Fitting a nanobody to a putative quinol monooxygenase

The binding site on this putative quinol monooxygenase from Actinomycetes mixes hydrophobic side chains with polar groups across strands, helices and loops. A binder must cover the former without leaving the latter buried and short of hydrogen-bond partners. Here the binder is a nanobody of 119 residues. All structures and shifts in binding are computed, and none has been confirmed by measurement.

Target sequence: MSLLQCRSVVAVKAGQWEAAKEVASEQVRDANQRPGTLVYEIYVDEPAHRLVQMAVYRDAEGWLSHSRSNPHAARYMTMVDLVSLEVHGDATPELKEILAGFGAAVILPSVSVTD

Starting nanobody: QVQLQESGGGLVQAGGSLRLSCAASGITVSNKSLAWYRQTPGKQRERIAIITLGGTIKYVDSVKGRFTISRDDAKNTMYLQMNSLIPEDTAVYYCNLNPIVGLDILDFWGRGTQVTVSS

The two are predicted to dock like this:
Amino acid sequence: MSLLQCRSVVAVKAGQWEAAKEVASEQVRDANQRPGTLVYEIYVDEPAHRLVQMAVYRDAEGWLSHSRSNPHAARYMTMVDLVSLEVHGDATPELKEILAGFGAAVILPSVSVTD
Amino acid sequence: QVQLQESGGGLVQAGGSLRLSCAASGITVSNKSLAWYRQTPGKQRERIAIITLGGTIKYVDSVKGRFTISRDDAKNTMYLQMNSLIPEDTAVYYCNLNPIVGLDILDFWGRGTQVTVSS
């Protein structure tokens, strides 16, 4: 199983910019304590009022575990709209079916390594 | 507060039909990945039908052609129409909603509704 590298862009709803940045900071702080999450960063696009999430998970189970244990996600859901999601690496069939048909989501496998 | 409430289960004879409903509150069903699962005692929950985030519908082979998943955005409700029921369909049926927020895939479940198919 390869690492999963994930990137998403969210648009912050009107009137929520400063609050959304605070929730994003809380998410970054909390994520650094999760063993299946190897990298978790959120970047600020101030002019566009967008936040860019970038993460590396050990595998698909690491990503799902992170998602399901994130106490900030419900509040974040009220503040943002998903613009795009890109996933690179070998996703499980469950994850692929959840994401199937989402036009902004891209799931790309790892290159084959021949020795 | 997100809540999902299943209804429409019960006892039905083999060959019969049931329509399960799942009403959502605190979240909309539109533009979300949503699914029906079932579970028999001693086994893991099995996803039997899904509407994906992009609107693609898939079924497992054991229910394909007999069950139909759908959603009504105006009523904020998802459905499972079950036709030609057989005793092997006896299970607790759960609705499931997986919104994507930032990088999080959230996971909301209903409490389940029992379907019992008598021979």

Residues are numbered sequentially along each chain, not by an antibody scheme. Every change is in the binder, and each mutant is made from and compared with the baseline, the best design so far.

1. Asn98Gly, in CDR3, is predicted to reduce affinity for the target. Asn98 only grazes target Ile98, and glycine makes no steady contact. Elsewhere, contacts shift and binder Asp107 loses its salt bridge to target Arg68, suggesting that the more flexible loop settles differently.

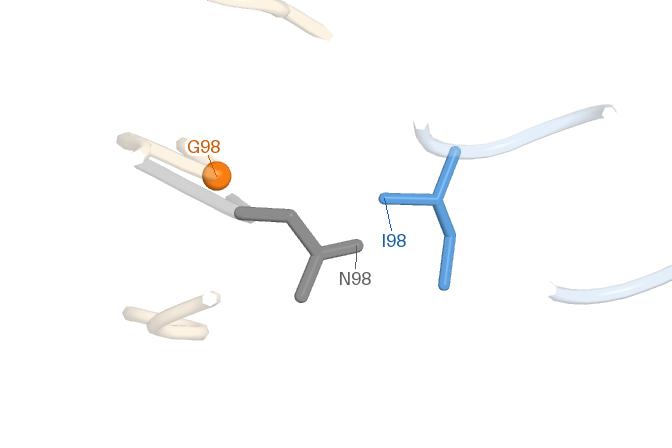
Asn98Gly beside target Ile98, with the old side chain gray, the new one orange and target residues blue. Throughout, dashed lines are the polar contacts of just the one model drawn; the text follows the consensus of the predictions, so the two can differ.

2. For Ile100Glu, Asp104Ser and Asp107Gly together, predicted binding is far lower. In the baseline, Ile100 lies against target Leu82 and Leu85, Asp104 hydrogen-bonds to target Asn70, and Asp107 pairs with target Arg68. The mutant cannot be placed reliably. A charge among leucines is plausibly costly, but the three changes cannot be separated.

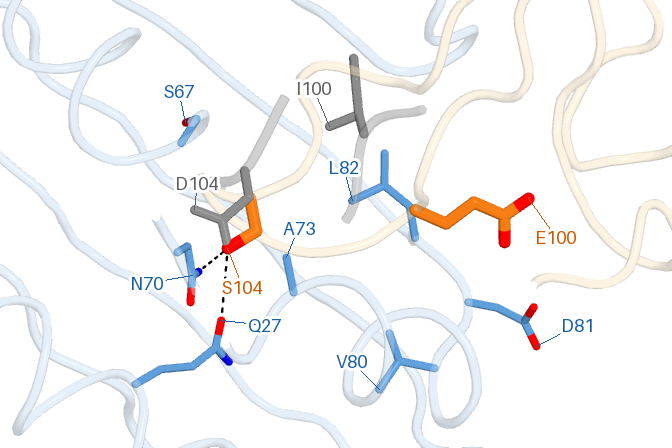
Asp104Ser and Ile100Glu with target Ser67, Asn70 and Leu82.

3. With Leu106Val in CDR3, the binder is expected to bind less strongly. Leucine rests on target Ala73, which the shorter valine hardly reaches, and neighbouring Ile105 loses target Leu64. Side-chain length seems to matter against this helix.

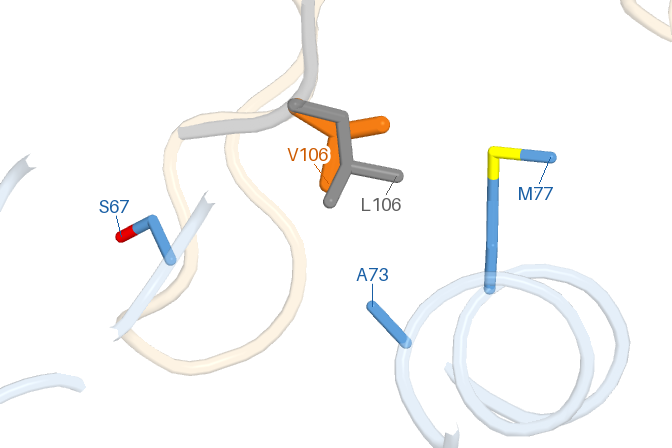
Leu106Val with target Ser67, Ala73 and Met77.

4. In the calculations, Thr52Val, Leu53Thr and Pro99Ile together strengthen binding. In CDR2, Thr52 hydrogen-bonds to the backbone of target Ala100, whereas valine lies against target Gly101 and Phe102. Thr53 keeps leucine's contact with that phenylalanine and adds hydrogen bonds to the backbone of target Gly101 and Gly103. Ile99, like proline, touches target Met77. A closer fit to this glycine-rich stretch may explain the gain, though no single change can claim it. All three enter the baseline.

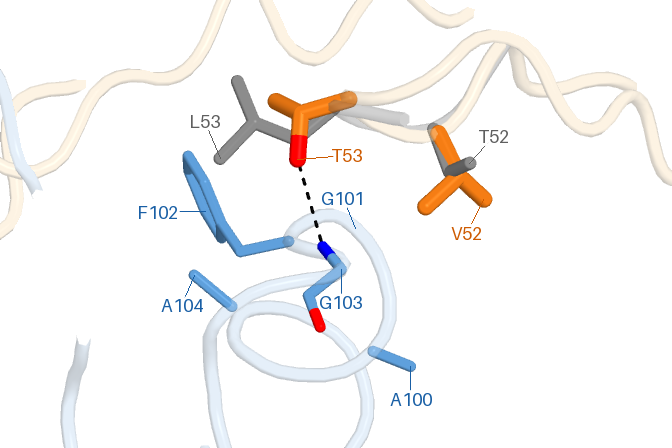
Leu53Thr and Thr52Val along target Ala100 to Ala104, with the old binder laid onto the new pose.

5. Ser33Gly, in CDR1, is predicted to reduce affinity. Serine hydrogen-bonds to the backbone of target Gly101 and touches target Phe102, while glycine retains only a faint contact with the former. The small polar side chain probably helps seat this segment.

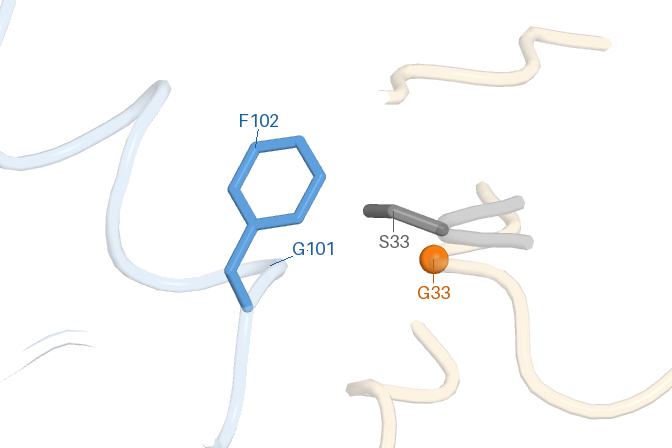
Ser33Gly with target Gly101 and Phe102.

6. For Thr53Ile, computed binding is lower. Isoleucine keeps the main-chain hydrogen bond to target Gly101 and the contact with target Phe102, but has no hydroxyl to offer the backbone of target Gly103. Extra hydrophobic bulk appears to be a poor exchange for that bond.

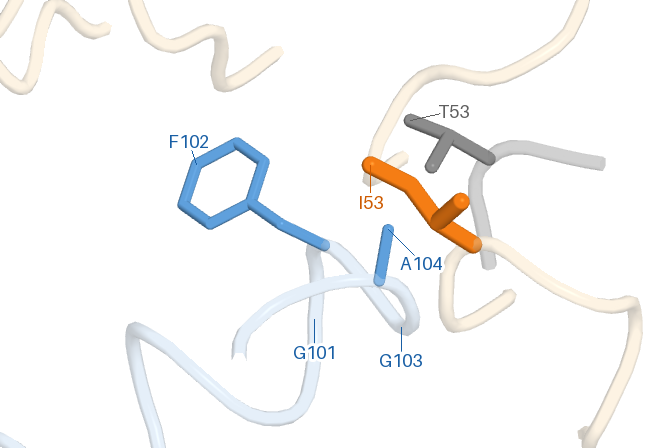
Thr53Ile along target Gly101 to Ala104.

7. If the binder carries Gly102Asp in CDR3, it is expected to bind less strongly. The backbone hydrogen bond to target Ser8 survives, and aspartate adds contacts with target Gln53 and Tyr76. However, binder Ser33 and Asn98 lose target Phe102, and Thr53 loses its bond to target Gly103. A partly buried charge may be both costly and disruptive to the fit.

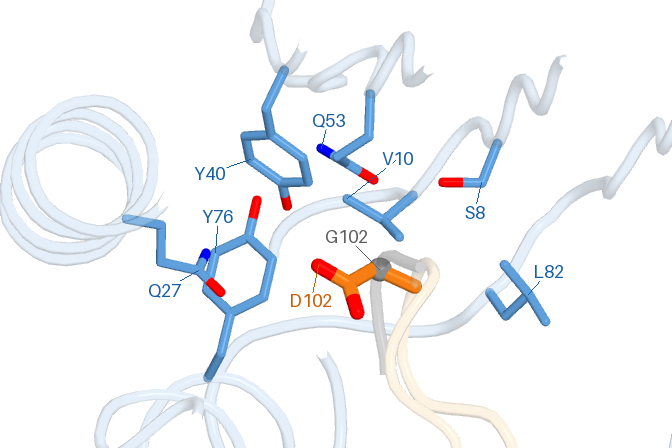
Gly102Asp with target Ser8, Gln53 and Tyr76.

8. In the calculations, Asn98Gly on the present baseline strengthens binding, and it is carried forward. Asparagine here leans on target Phe102, which glycine only brushes, so the contacts do not explain the gain. The same change is unfavorable in mutant 1. Its effect apparently depends on context, perhaps on having isoleucine instead of proline next door at position 99.

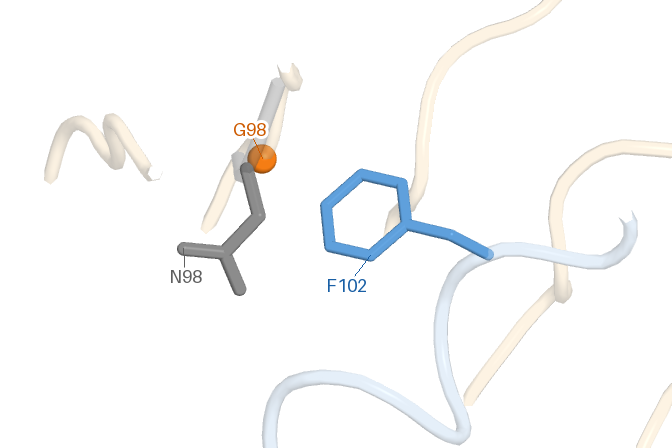
Asn98Gly beside target Phe102.

9. Gly54Asp, in CDR2, is predicted to enhance affinity, and it joins the baseline. Glycine makes no steady contact, whereas aspartate reaches target Gly103. No salt bridge appears, so the benefit may come from extending contact along the target loop, even though binder Ile100 loses target Leu85.

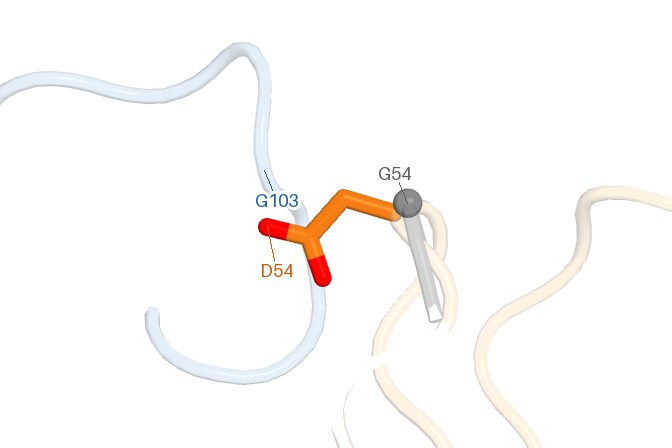
Gly54Asp beside target Gly103.

10. For Ser33Trp, predicted binding is far lower. Tryptophan keeps serine's contacts with target Gly101 and Phe102 and spreads onto target Glu97 and Ile98. Meanwhile, binder Val52 loses the phenylalanine, and framework Arg47 trades its grip on the backbone of target Glu97 for a salt bridge. The large ring probably crowds a close-fitting patch.

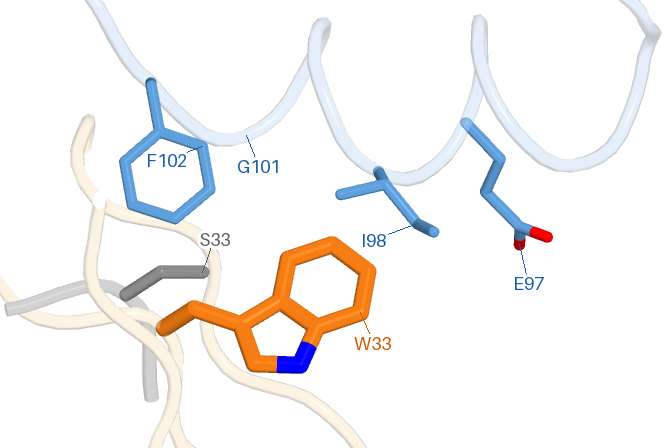
Ser33Trp with target Glu97, Ile98, Gly101 and Phe102.

11. With Thr53Ser, the binder is expected to bind less strongly. Serine reproduces threonine's hydrogen bonds and still touches target Phe102, so the contacts offer no clear explanation. Taken with mutant 6, the result suggests that both the hydroxyl and the methyl matter, the latter perhaps by holding the former in place.

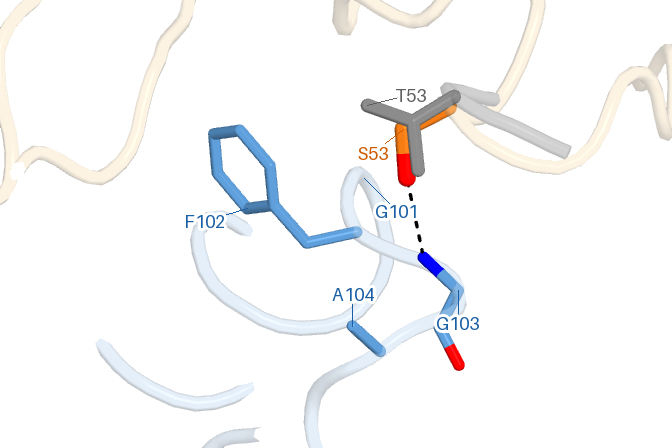
Thr53Ser along target Gly101 to Ala104.

12. In the calculations, Val52Tyr, Leu103Val and Ile105Thr together greatly weaken binding. Tyr52 hydrogen-bonds to target Glu97 but loses valine's contact with target Phe102. Leu103 fills a pocket lined by target Cys6, Ser8, Gln53, Met54 and Ala55, while valine touches target Tyr40 instead. Thr105 exchanges target Trp63 and Leu64 for target Ile98. Both CDR3 positions keep their backbone hydrogen bonds, so lost packing is a likely cause, although each change's share is unknown.

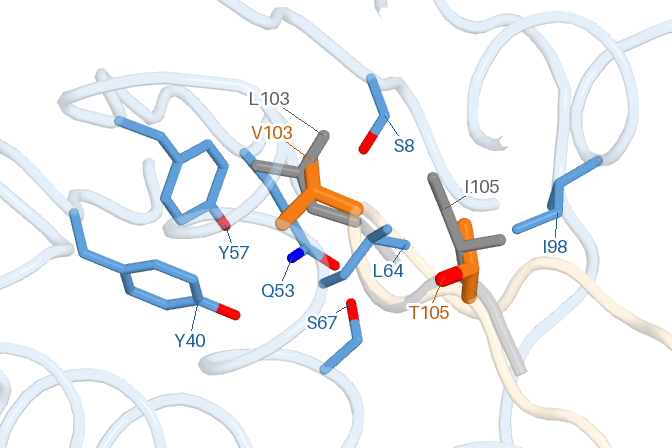
Leu103Val and Ile105Thr with target Ser8, Tyr40, Gln53, Leu64 and Ile98.

13. Ile105Tyr is predicted to leave affinity about the same, and the baseline keeps isoleucine. Tyrosine retains the contact with target Trp63 and the backbone bond to target Ser67, while exchanging target Leu64 for Ile98 and Phe102. This hydrophobic patch seems able to accept either an aliphatic chain or a ring.

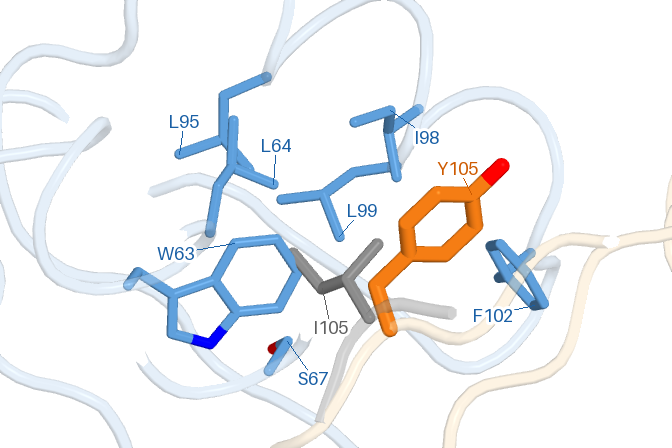
Ile105Tyr with target Trp63, Leu64, Ser67, Ile98 and Phe102.

14. For Ser33Asp, computed binding is far lower. Aspartate touches target Phe102 but loses target Gly101, and binder Arg47 and Thr53 each lose a hydrogen bond to the target backbone. A carboxylate is probably unwelcome near backbone carbonyls and target Glu97. With mutants 5 and 10, this points to a need for a small, uncharged, polar side chain.

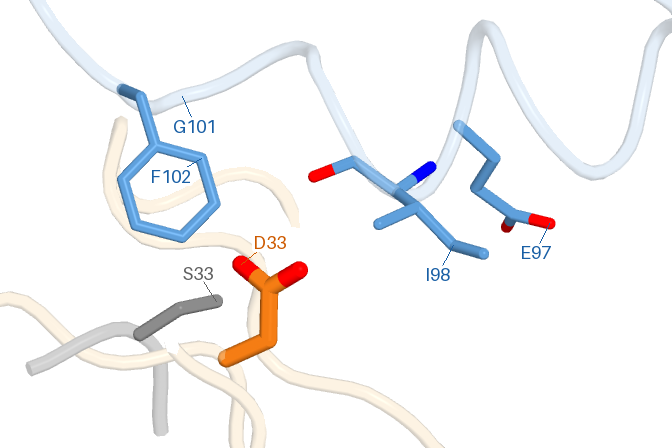
Ser33Asp with target Glu97, Ile98, Gly101 and Phe102.

15. If the binder carries Val52Ser, it is expected to bind less strongly. Serine hydrogen-bonds to the backbone of target Ala100 and still touches Gly101, but gives up valine's contact with target Phe102. Covering that ring appears to be worth more than the added bond.

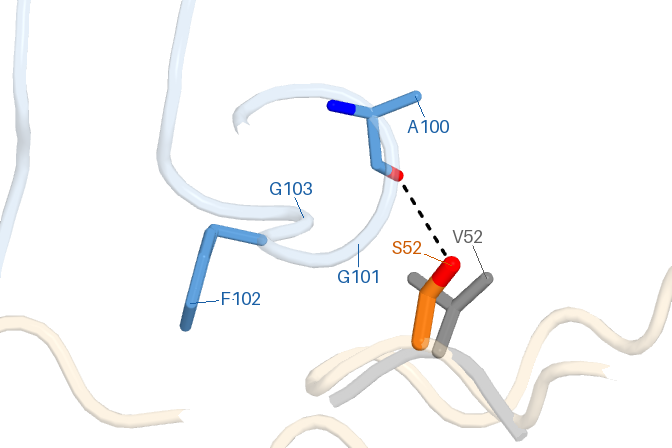
Val52Ser along target Ala100 to Gly103.

16. In the calculations, Asp54Ser weakens binding. Aspartate rests against target Gly103, which serine scarcely meets, and binder Ile105 also loses target Leu64. Since glycine falls short here too, aspartate's reach may be what counts, though a role for its charge remains possible.

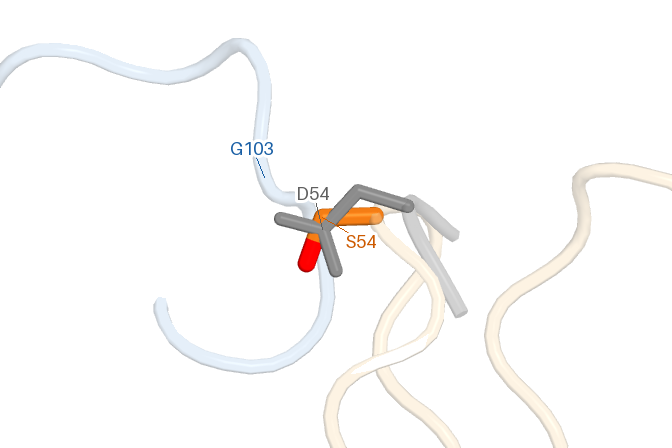
Asp54Ser beside target Gly103.

17. Ser33Asn, Ile99Phe and Leu103Gly together are predicted to reduce affinity sharply. Asn33 loses target Gly101, while Phe99 keeps target Met77 and adds Phe102. Gly103 in the binder preserves the backbone bond to target Trp63 but vacates the pocket that leucine fills. The cavity is a likely penalty, but position 33 is also sensitive, so the cause remains uncertain.

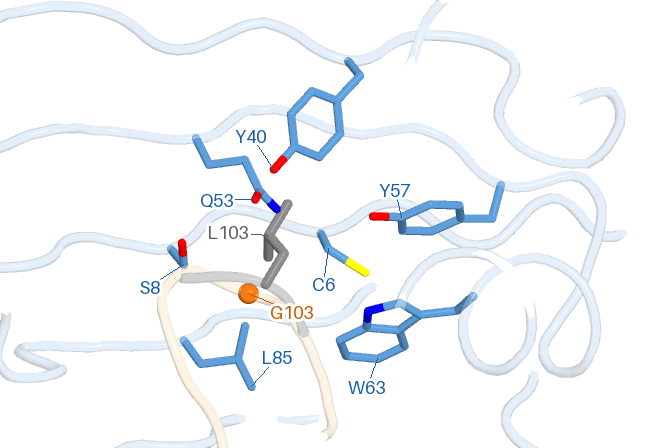
Leu103Gly with target Cys6, Ser8, Gln53 and Trp63.

18. For Asp104Tyr, predicted binding is roughly steady, and the baseline keeps aspartate. Both residues touch target Ser67 and hydrogen-bond to target Asn70. Tyrosine adds bonds to target Gln27 and Tyr40 and contacts with target His66 and Ala73. The cost of stripping water from these polar groups may offset the new interactions.

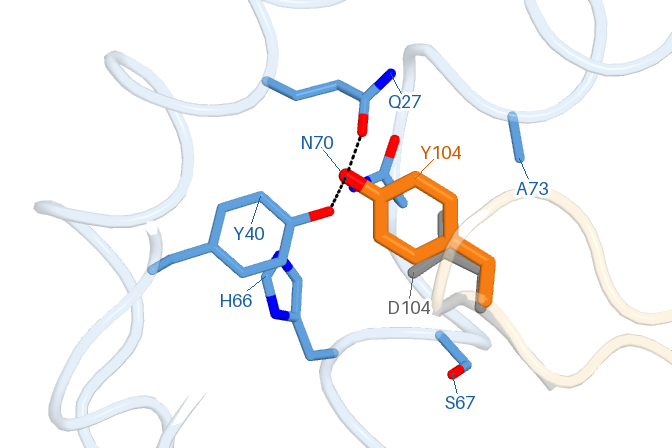
Asp104Tyr with target Gln27, Tyr40, His66, Ser67, Asn70 and Ala73.

19. With Val52Leu, Thr53Arg and Ile99Pro, the binder is expected to bind far less strongly. In the baseline, Val52 and Thr53 fit along target Gly101 to Gly103, and Ile99 touches target Met77. No dependable model of the mutant complex emerges. Larger CDR2 side chains may obstruct the fit, and proline may constrain CDR3, but neither effect is isolated.

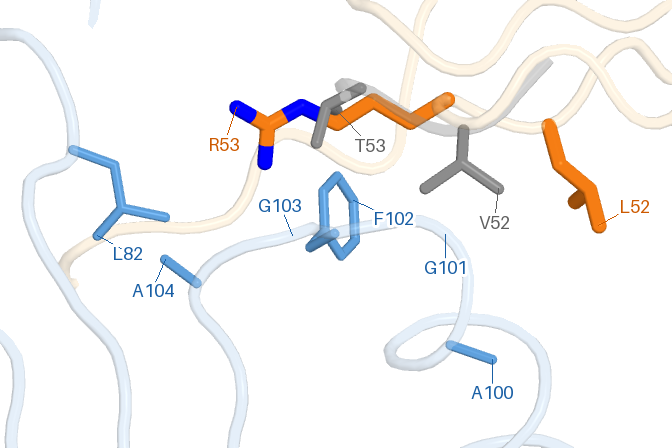
Thr53Arg and Val52Leu with target Leu82 and Ala100 to Ala104.

The best design is mutant 9, which carries Thr52Val, Leu53Thr, Gly54Asp, Asn98Gly and Pro99Ile. Its interface is modelled with confidence, and its predicted binding is far stronger than that of the starting nanobody.

Final nanobody: QVQLQESGGGLVQAGGSLRLSCAASGITVSNKSLAWYRQTPGKQRERIAIIVTDGTIKYVDSVKGRFTISRDDAKNTMYLQMNSLIPEDTAVYYCNLGIIVGLDILDFWGRGTQVTVSS

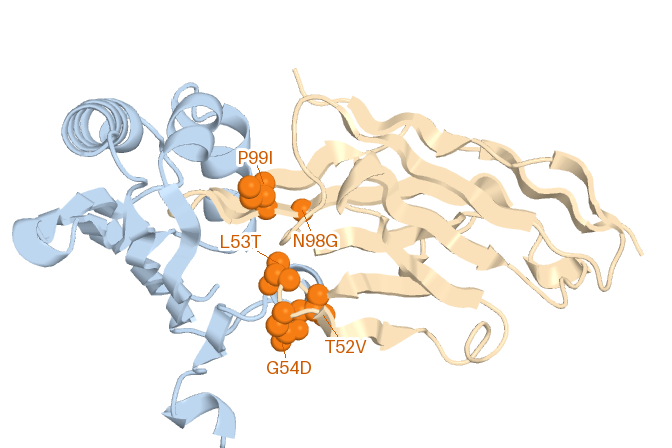
The final complex, with the target pale blue, the binder pale orange and side chains that differ from the start shown as orange spheres.

The predictions favor a binder that engages two regions of this target. Along target Gly101 to Gly103, they favor compact side chains: serine at binder position 33, hydrophobic valine at 52, threonine for hydrogen bonding at 53, and aspartate at 54. Framework Arg47 holds nearby target Glu97.

Across the target's strands and helices, the favored CDR3 places Ile99 and Val101 on target Met77, Ile100 on target Leu82, and Leu103 in the pocket by target Cys6 and Ala55, although these residues are not tested singly. Glycine is preferred to aspartate at binder position 102, and leucine to valine at 106 in the starting design. Positions 104 and 105 each accept tyrosine without predicted gain, and glycine at 98 helps only in the later background.

The predictions argue against bulk or negative charge at binder position 33, losing either the hydroxyl or the methyl at 53, and shortening the side chains at 52 and 54. More tentatively, they discourage shrinking Leu103 or placing a charge at position 100.